Binding this protein, a nuclear transport factor 2 family member from Acidobacteriota, means covering a surface of mixed chemistry. Aromatic and aliphatic side chains from helices, strands and loops lie among lysines and glutamates, so a binder has to bury greasy groups without stranding charges away from water.

Target sequence: MIRWPALAACVVLSAAPPAAVPPEAVVQKQVEAYNAHDLNAFAACYAPDIEFRTMAGAVNPEKGLAALKKGYGELFKAYPTLRVKILKRITQGAFVIDQEQAEGMGPKPITVTAIYEVSEGKIVRVWFIEG

Starting binder, a nanobody of 117 residues: QVQLVESGGGLVQSGDSLRLSCTASGRNFGIVRMGWYRQAPGKRRELVADISLSGTANYADSVKGRFTISRDNTKDTVYLQMNSLKPEDTAVYYCNADDALIGRSYWGKGTQVTVSS

The predicted pose of the binder on its target:
């Protein structure tokens, strides 16, 4: 009776960090909070030092969760039927790219593309593309 | 792309009034703040007044009681009523707006206000 030693293939898997929230799940959660007009749940998806940028590379100096809550608080108050729909989504690494369509701020929907960077379960940066 | 168009600048005498207006045109996600900055020759650009989407206004101390900001959200237009103008109010006045997207700001090309004594 021949005993064959099991060849343990040592696949060196790099040690994964602790199970991270997928970037897409973080961005989807902020979409749901947006559509509920739940300002605290919306803000909770973002890092404390959140920055919004343009594609030209300009950095706007008004940053952080306080500025985010102030701006979106004004928006939700002014437009109680405002909601956003995701038309197309691409995920790659830490990035989620959403083509968003907003309704409820005027007679026609508004379309914009947002690029979200997610780190440690929070949105740390957003770029907007219009047009 | 949002474009800001100012109007209402000009040459006036000390004590006169002017009304500036600025309209945001183009696609936006909702202009949550509009306001006015000014820059005199050799000085930094300074906030004059701003107003939130819900109507909360803020004023520089130097204009408080003389200037009034208001907005018409149906037209994405902000107004600055400038009363009791002084030579020290002479500057280029720039419209500024933040859309609903945090940190995205737009600037107008400016309108000259000149107050002679």

All structures and all changes in binding here came from computation, not experiment. Numbering is sequential along each chain, with no antibody scheme applied. Mutations were always in the binder, and the residues they contacted belong to the target. Each round was built on, and compared with, the best design so far, called the working design.

Round 1 made L53Y in CDR2, where the leucine lay against the target's Ala78 and Tyr79. The modelled interaction got weaker, and the mutation was dropped. The tyrosine variant could not be placed with confidence, so no contacts explain the loss.

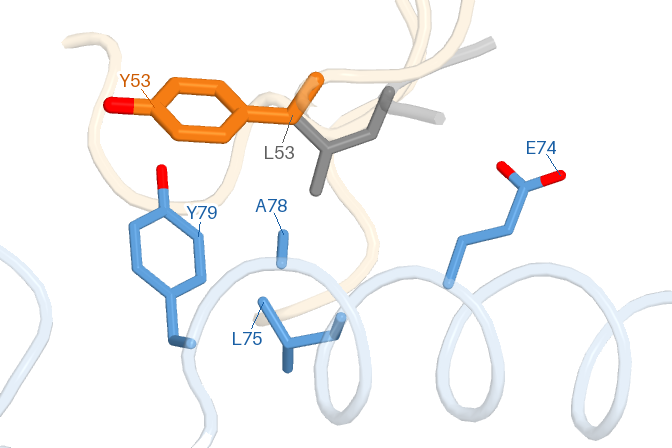
L53Y (old side chain gray, new one orange) beside the target's Glu74, Leu75, Ala78 and Tyr79 (blue). Dashes in these pictures mark polar contacts in a single prediction; the discussion ignores those that don't recur across predictions.

F29Y followed in round 2, at a CDR1 phenylalanine that rested on Met105, Ile110 and Val112. This strengthened the modelled interaction and entered the working design. The tyrosine kept Met105 and Ile110 but traded Val112 for Gly106 and Pro107, while the binder's Arg27 reached Ile110. A ring with a polar tip may suit this loop, with its backbone groups, better than a wholly greasy one.

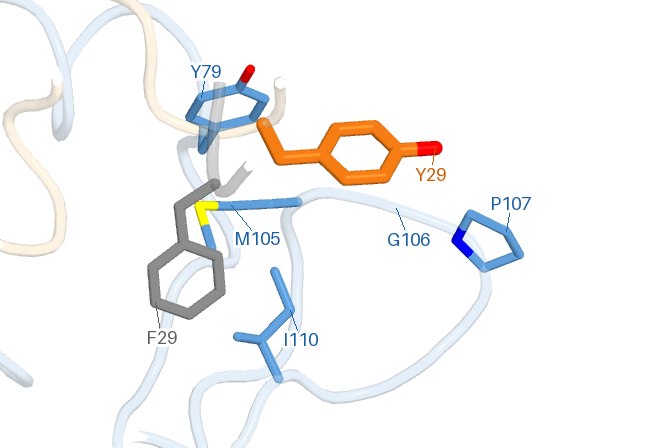
F29Y, with the old binder laid onto the new pose, near the target's Tyr79, Met105, Gly106, Pro107 and Ile110.

In round 3, L101I changed a CDR3 leucine touching Met105 and Ile110. The modelled interaction weakened, so leucine stayed. No reliable pose emerged, though branching next to the backbone might fit this spot poorly.

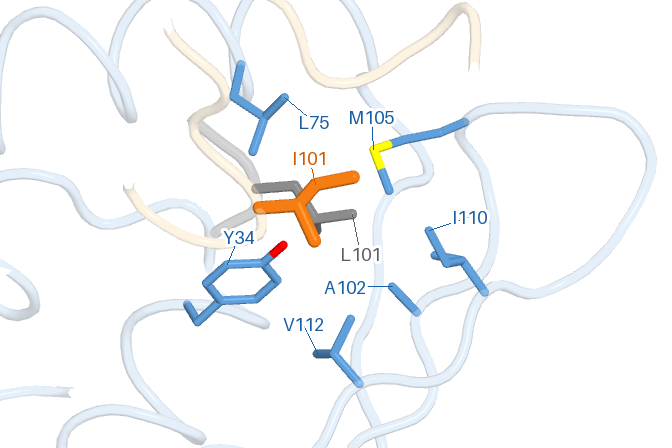
L101I among the target's Leu75, Met105, Ile110 and Val112.

Round 4 brought G103Q to CDR3, where the glycine by then only grazed Phe52, Asn60 and Phe128. The modelled interaction became much stronger, and the mutation was kept. Glutamine settled against Phe52, Lys63 and Leu68, probably filling space that glycine had left empty.

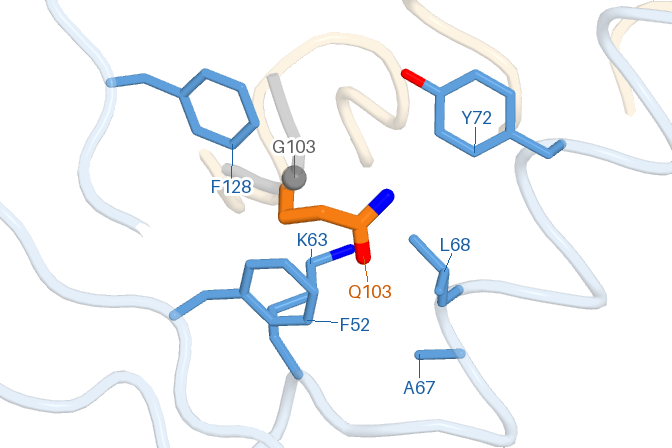
G103Q with the target's Phe52, Lys63, Leu68 and Phe128.

Round 5 paired L53Y with A100G in CDR3. The leucine touched Ala78 and Tyr79, and the alanine Gly71 and Leu75. The modelled interaction held about steady, and neither mutation was adopted. Tyrosine kept the leucine's partners, glycine only brushed Tyr72 and Leu75, and the binder's Arg104 formed a salt bridge with Glu130. The cost of L53Y thus seemed to depend on the rest of the binder.

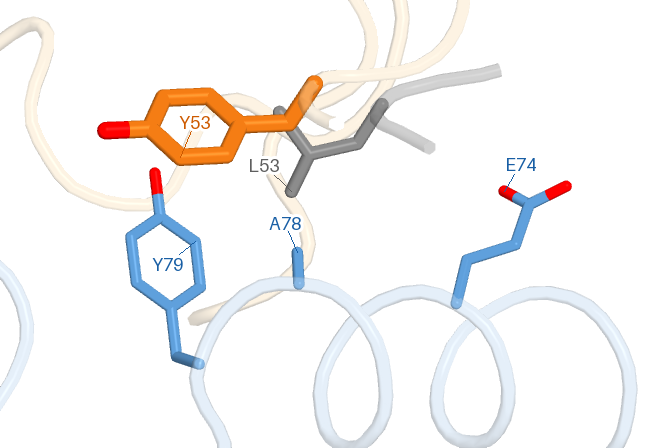
L53Y next to the target's Glu74, Ala78 and Tyr79.

Round 6 tested A100G alone, removing the methyl group that met Gly71 and Leu75. With the modelled interaction essentially unchanged, alanine remained. Glycine made only faint contact with Gly71, Tyr72 and Leu75, suggesting that the methyl contributed little overall.

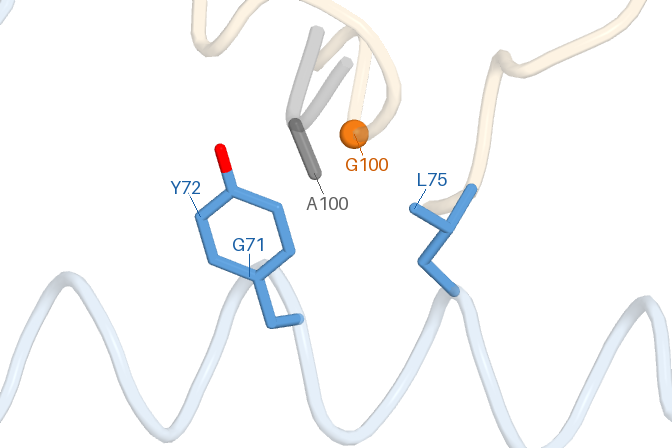
A100G facing the target's Gly71, Tyr72 and Leu75.

Round 7 combined A57T, at a CDR2 position with no lasting target contact, and Q103M, at the glutamine lying on Phe52, Lys63 and Leu68. A stronger modelled interaction carried both forward. The threonine also stayed clear of the target, whereas methionine nestled against Phe52, Ala67 and Tyr72 and made a backbone hydrogen bond to Asn60. Elsewhere, the binder's Leu101 reached Val112, and its Asp98 came close to the like-charged Glu62. A flexible, nonpolar chain plausibly suits these aromatic surroundings, although the mutations were not tested separately.

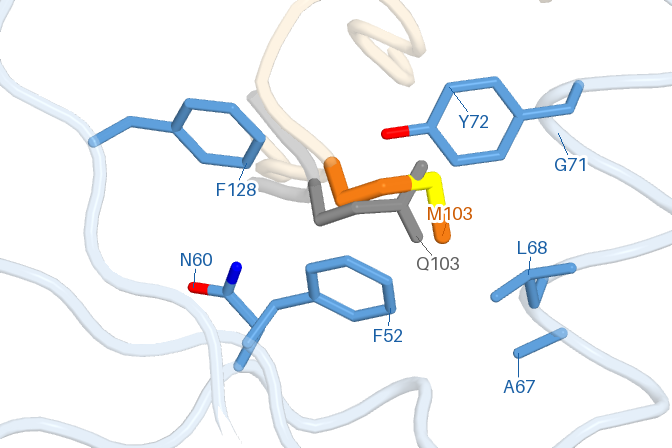
Q103M among the target's Phe52, Asn60, Ala67, Leu68 and Tyr72.

In round 8, S54T in CDR2 accompanied A100G. The serine hardly touched Lys77, and the alanine still met Gly71 and Leu75. The modelled interaction got stronger, and both joined the working design. Threonine pressed against Lys77 and Ala78, while glycine again skimmed the helix. Since A100G alone had been neutral in an earlier background, threonine's added methyl is the likelier cause.

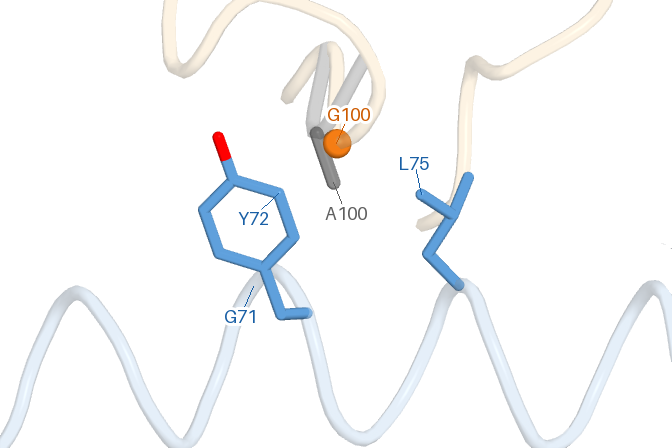
A100G alongside the target's Gly71, Tyr72 and Leu75.

Round 9 made S105N, at a CDR3 serine in light contact with Asn60 and Glu62. It made little difference to the modelled interaction and was set aside. Asparagine merely brushed Asn60, apparently finding no useful new partner.

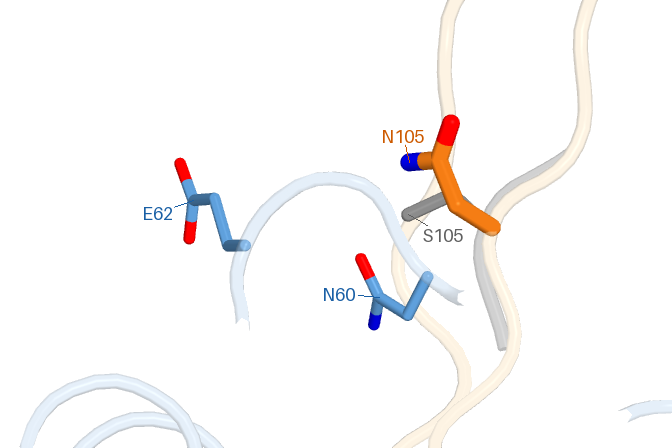
S105N near the target's Asn60 and Glu62.

Round 10 changed all three CDRs with G30A, S52T and D98F. The glycine's backbone hydrogen-bonded to Tyr79, the serine by now had no persistent contact, and the aspartate sat near Glu62. The modelled interaction strengthened, and the whole set was retained. Alanine grazed Met105, threonine leaned on Glu74, and phenylalanine covered Glu62 and Gly71. The binder's Tyr29 took over the backbone hydrogen bond to Tyr79, its Met103 reached Leu68, and its Arg104 replaced its Arg27 as the partner of Glu130. Relief of charge repulsion and added packing could both have helped, but no single mutation can be credited.

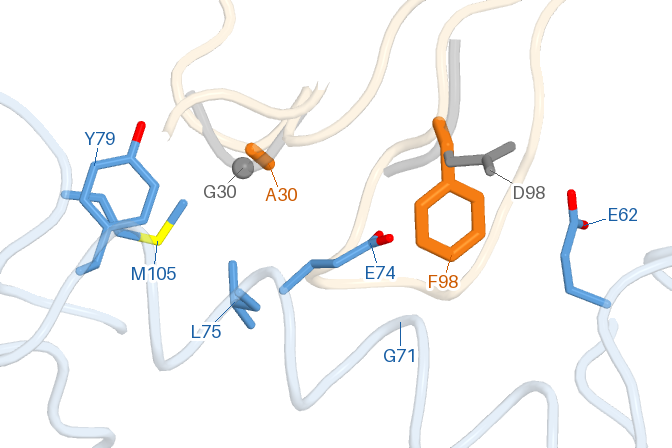
D98F and G30A with the target's Glu62, Gly71, Tyr79 and Met105.

Round 11 introduced R33Y, I102Y and M103F. The CDR1 arginine formed a salt bridge with Glu74, though it lay near the positive Lys70. The isoleucine touched Val112, Phe128 and Glu130, and the methionine Phe52, Ala67, Leu68 and Tyr72. The modelled interaction came out weaker, and all were discarded. The binder's Tyr33 lay on Lys70, while the two CDR3 rings kept their predecessors' partners, its Phe103 adding Glu62. Losing the arginine's salt bridge or crowding CDR3 may have outweighed the gains, which included a bridge from the binder's Asp50 to Lys70.

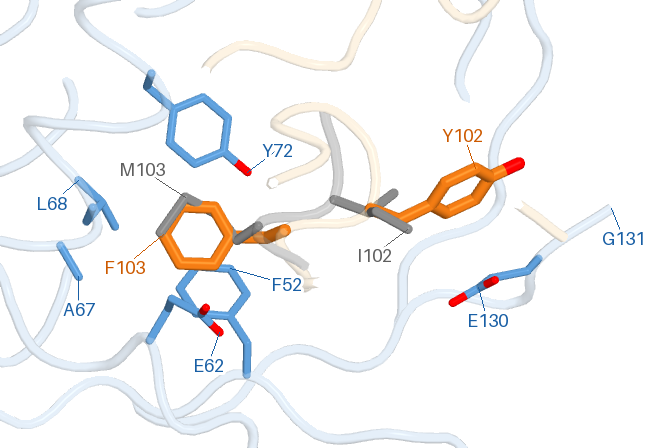
M103F and I102Y near the target's Phe52, Glu62, Leu68, Tyr72 and Glu130.

T52S, T54R and R104A made up round 12. The first threonine touched Glu74, the second Lys77 and Ala78, and the arginine paired with Glu130. The modelled interaction got much weaker, so none was kept. Serine lost hold of Glu74, the new arginine met only Lys77, and alanine could not bridge to Glu130. The binder's Ser105 also lost a hydrogen bond to Glu62. Reduced packing, a broken ion pair and a positive charge beside lysine are all possible causes.

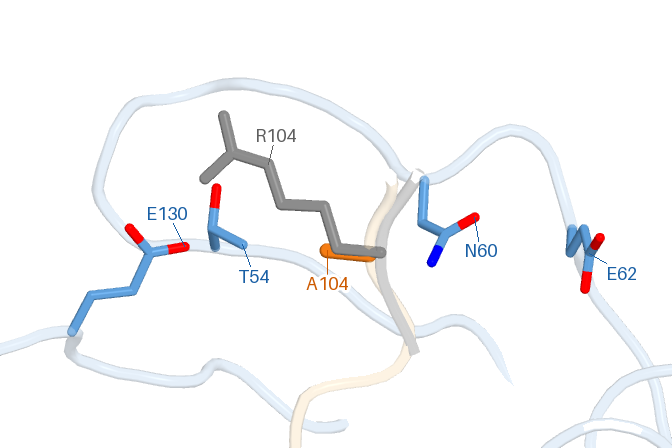
R104A with the target's Thr54, Asn60, Glu62 and Glu130.

Round 13 tried Y106F, at a CDR3 tyrosine that scarcely reached Glu130. The modelled interaction stayed much the same, and tyrosine remained. Phenylalanine made no regular contact, so the hydroxyl seemed dispensable. The binder's Met103 slipped off Ala67 and Leu68 without evident cost.

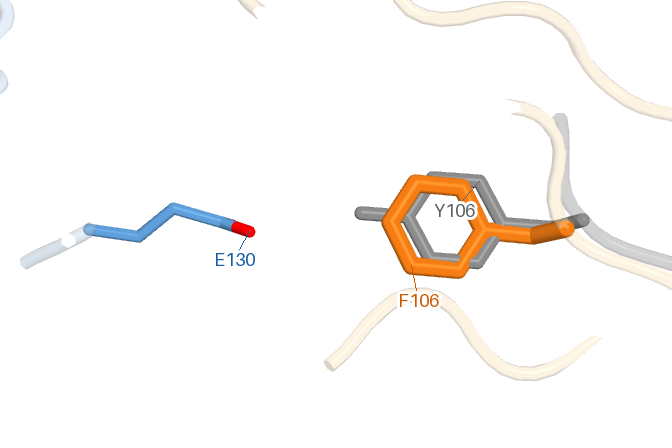
Y106F and the target's Glu130.

In round 14, L101G removed the side chain now resting on Ile110 and Val112. This weakened the modelled interaction and was not carried on. Glycine made a backbone hydrogen bond to Tyr72 but gave up the nonpolar packing, and the binder's Arg33 stopped packing against Glu74. Taken with L101I, this suggests that both leucine's bulk and its shape matter.

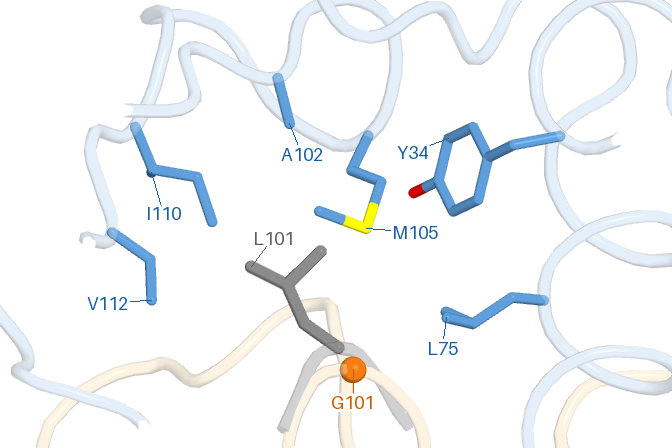
L101G among the target's Leu75, Met105, Ile110 and Val112.

Round 15 made T56S, at a CDR2 threonine just brushing Lys77. No real change in the modelled interaction followed, and threonine stayed. Serine touched Lys77 just as lightly, as expected at the rim of an interface.

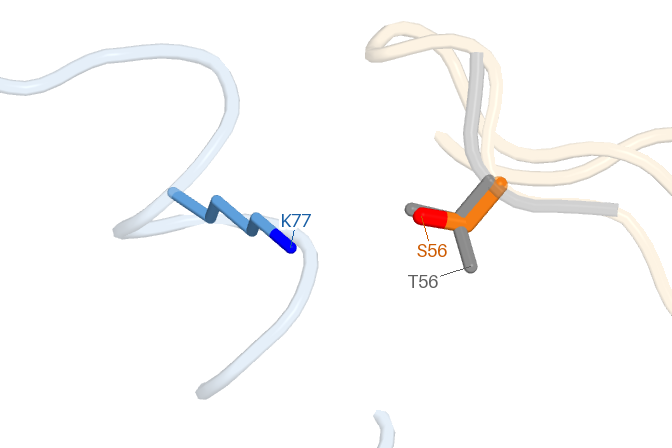
T56S beside the target's Lys77.

Round 16 grouped Y29V, V32H and Y106R. The CDR1 tyrosine lay along Met105, Gly106 and Pro107 and hydrogen-bonded through backbone to Tyr79. The valine touched Glu74 and Leu75, and the CDR3 tyrosine grazed Glu130. The modelled interaction was far weaker, and the set was dropped. The new valine barely reached Ile110, histidine kept the old valine's partners, and arginine bridged to Glu130, which the binder's Asp99 also approached. Losing the CDR1 ring is a plausible cause, though it was not isolated.

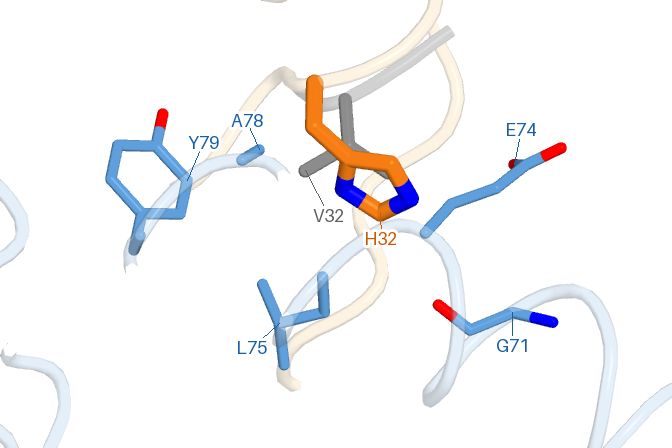
V32H with the target's Gly71, Glu74, Leu75 and Tyr79.

Round 17 applied A30V and G100A, where the alanine lightly touched Met105 and the glycine Tyr72 and Leu75. The modelled interaction grew weaker, and neither was adopted. Valine wedged against Leu75, Tyr79 and Met105, and the restored alanine met Leu75, but the binder's Tyr29 lost its hold on Tyr79, Met105 and Gly106. The added bulk may have displaced that tyrosine.

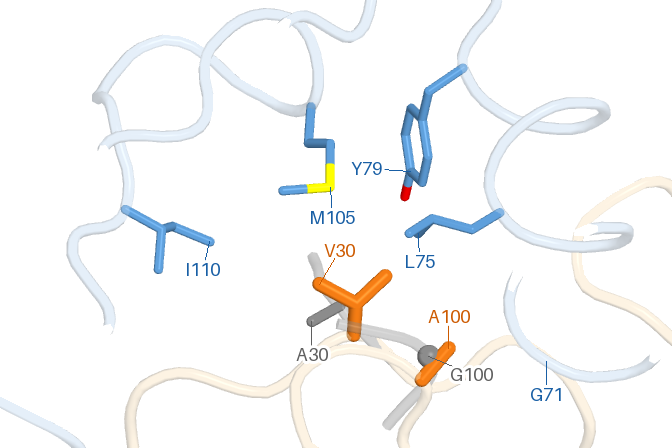
A30V and G100A near the target's Gly71, Leu75, Tyr79 and Met105.

The best design overall came from round 10, carrying F29Y, G30A, S52T, S54T, A57T, D98F, A100G and G103M. Its modelled interaction was far stronger than that of the starting nanobody, and its interface was predicted with confidence.

Final sequence: QVQLVESGGGLVQSGDSLRLSCTASGRNYAIVRMGWYRQAPGKRRELVADITLTGTTNYADSVKGRFTISRDNTKDTVYLQMNSLKPEDTAVYYCNAFDGLIMRSYWGKGTQVTVSS

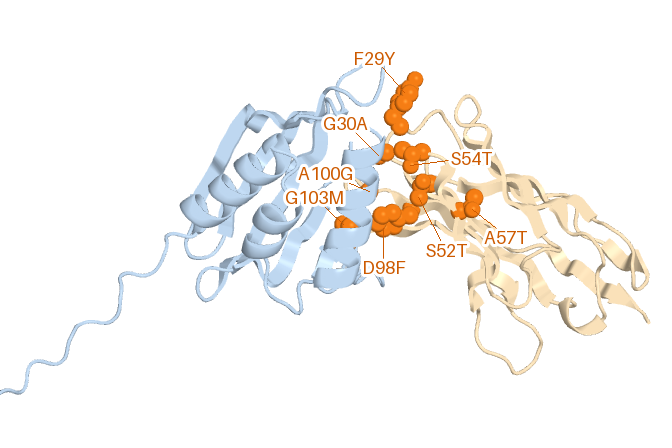
The final complex, with the target pale blue, the binder pale orange and side chains that differ from the start as orange spheres.

Against this target, the predictions favor nonpolar contacts from CDR3: a long, flexible side chain such as methionine at binder position 103 against the target's Phe52, Leu68 and Tyr72, and leucine at 101 on Ile110 and Val112. In CDR1 they favor tyrosine at 29 along the loop from Met105 to Pro107. With less certainty, because these changed in groups, they favor threonines at 52 and 54 on the helix bearing Glu74 and Lys77, phenylalanine at 98 by Glu62, and arginines at 33 and 104 paired with Glu74 and Glu130. Binder positions 56, 105 and 106 tolerated conservative swaps. The predictions argue against shrinking or reshaping the binder's Leu101 and, more tentatively, against losing its ring at 29, adding bulk at 30 and 100 together, crowding 102 and 103 with aromatics, or placing like charges beside the target's Glu62 and Lys77.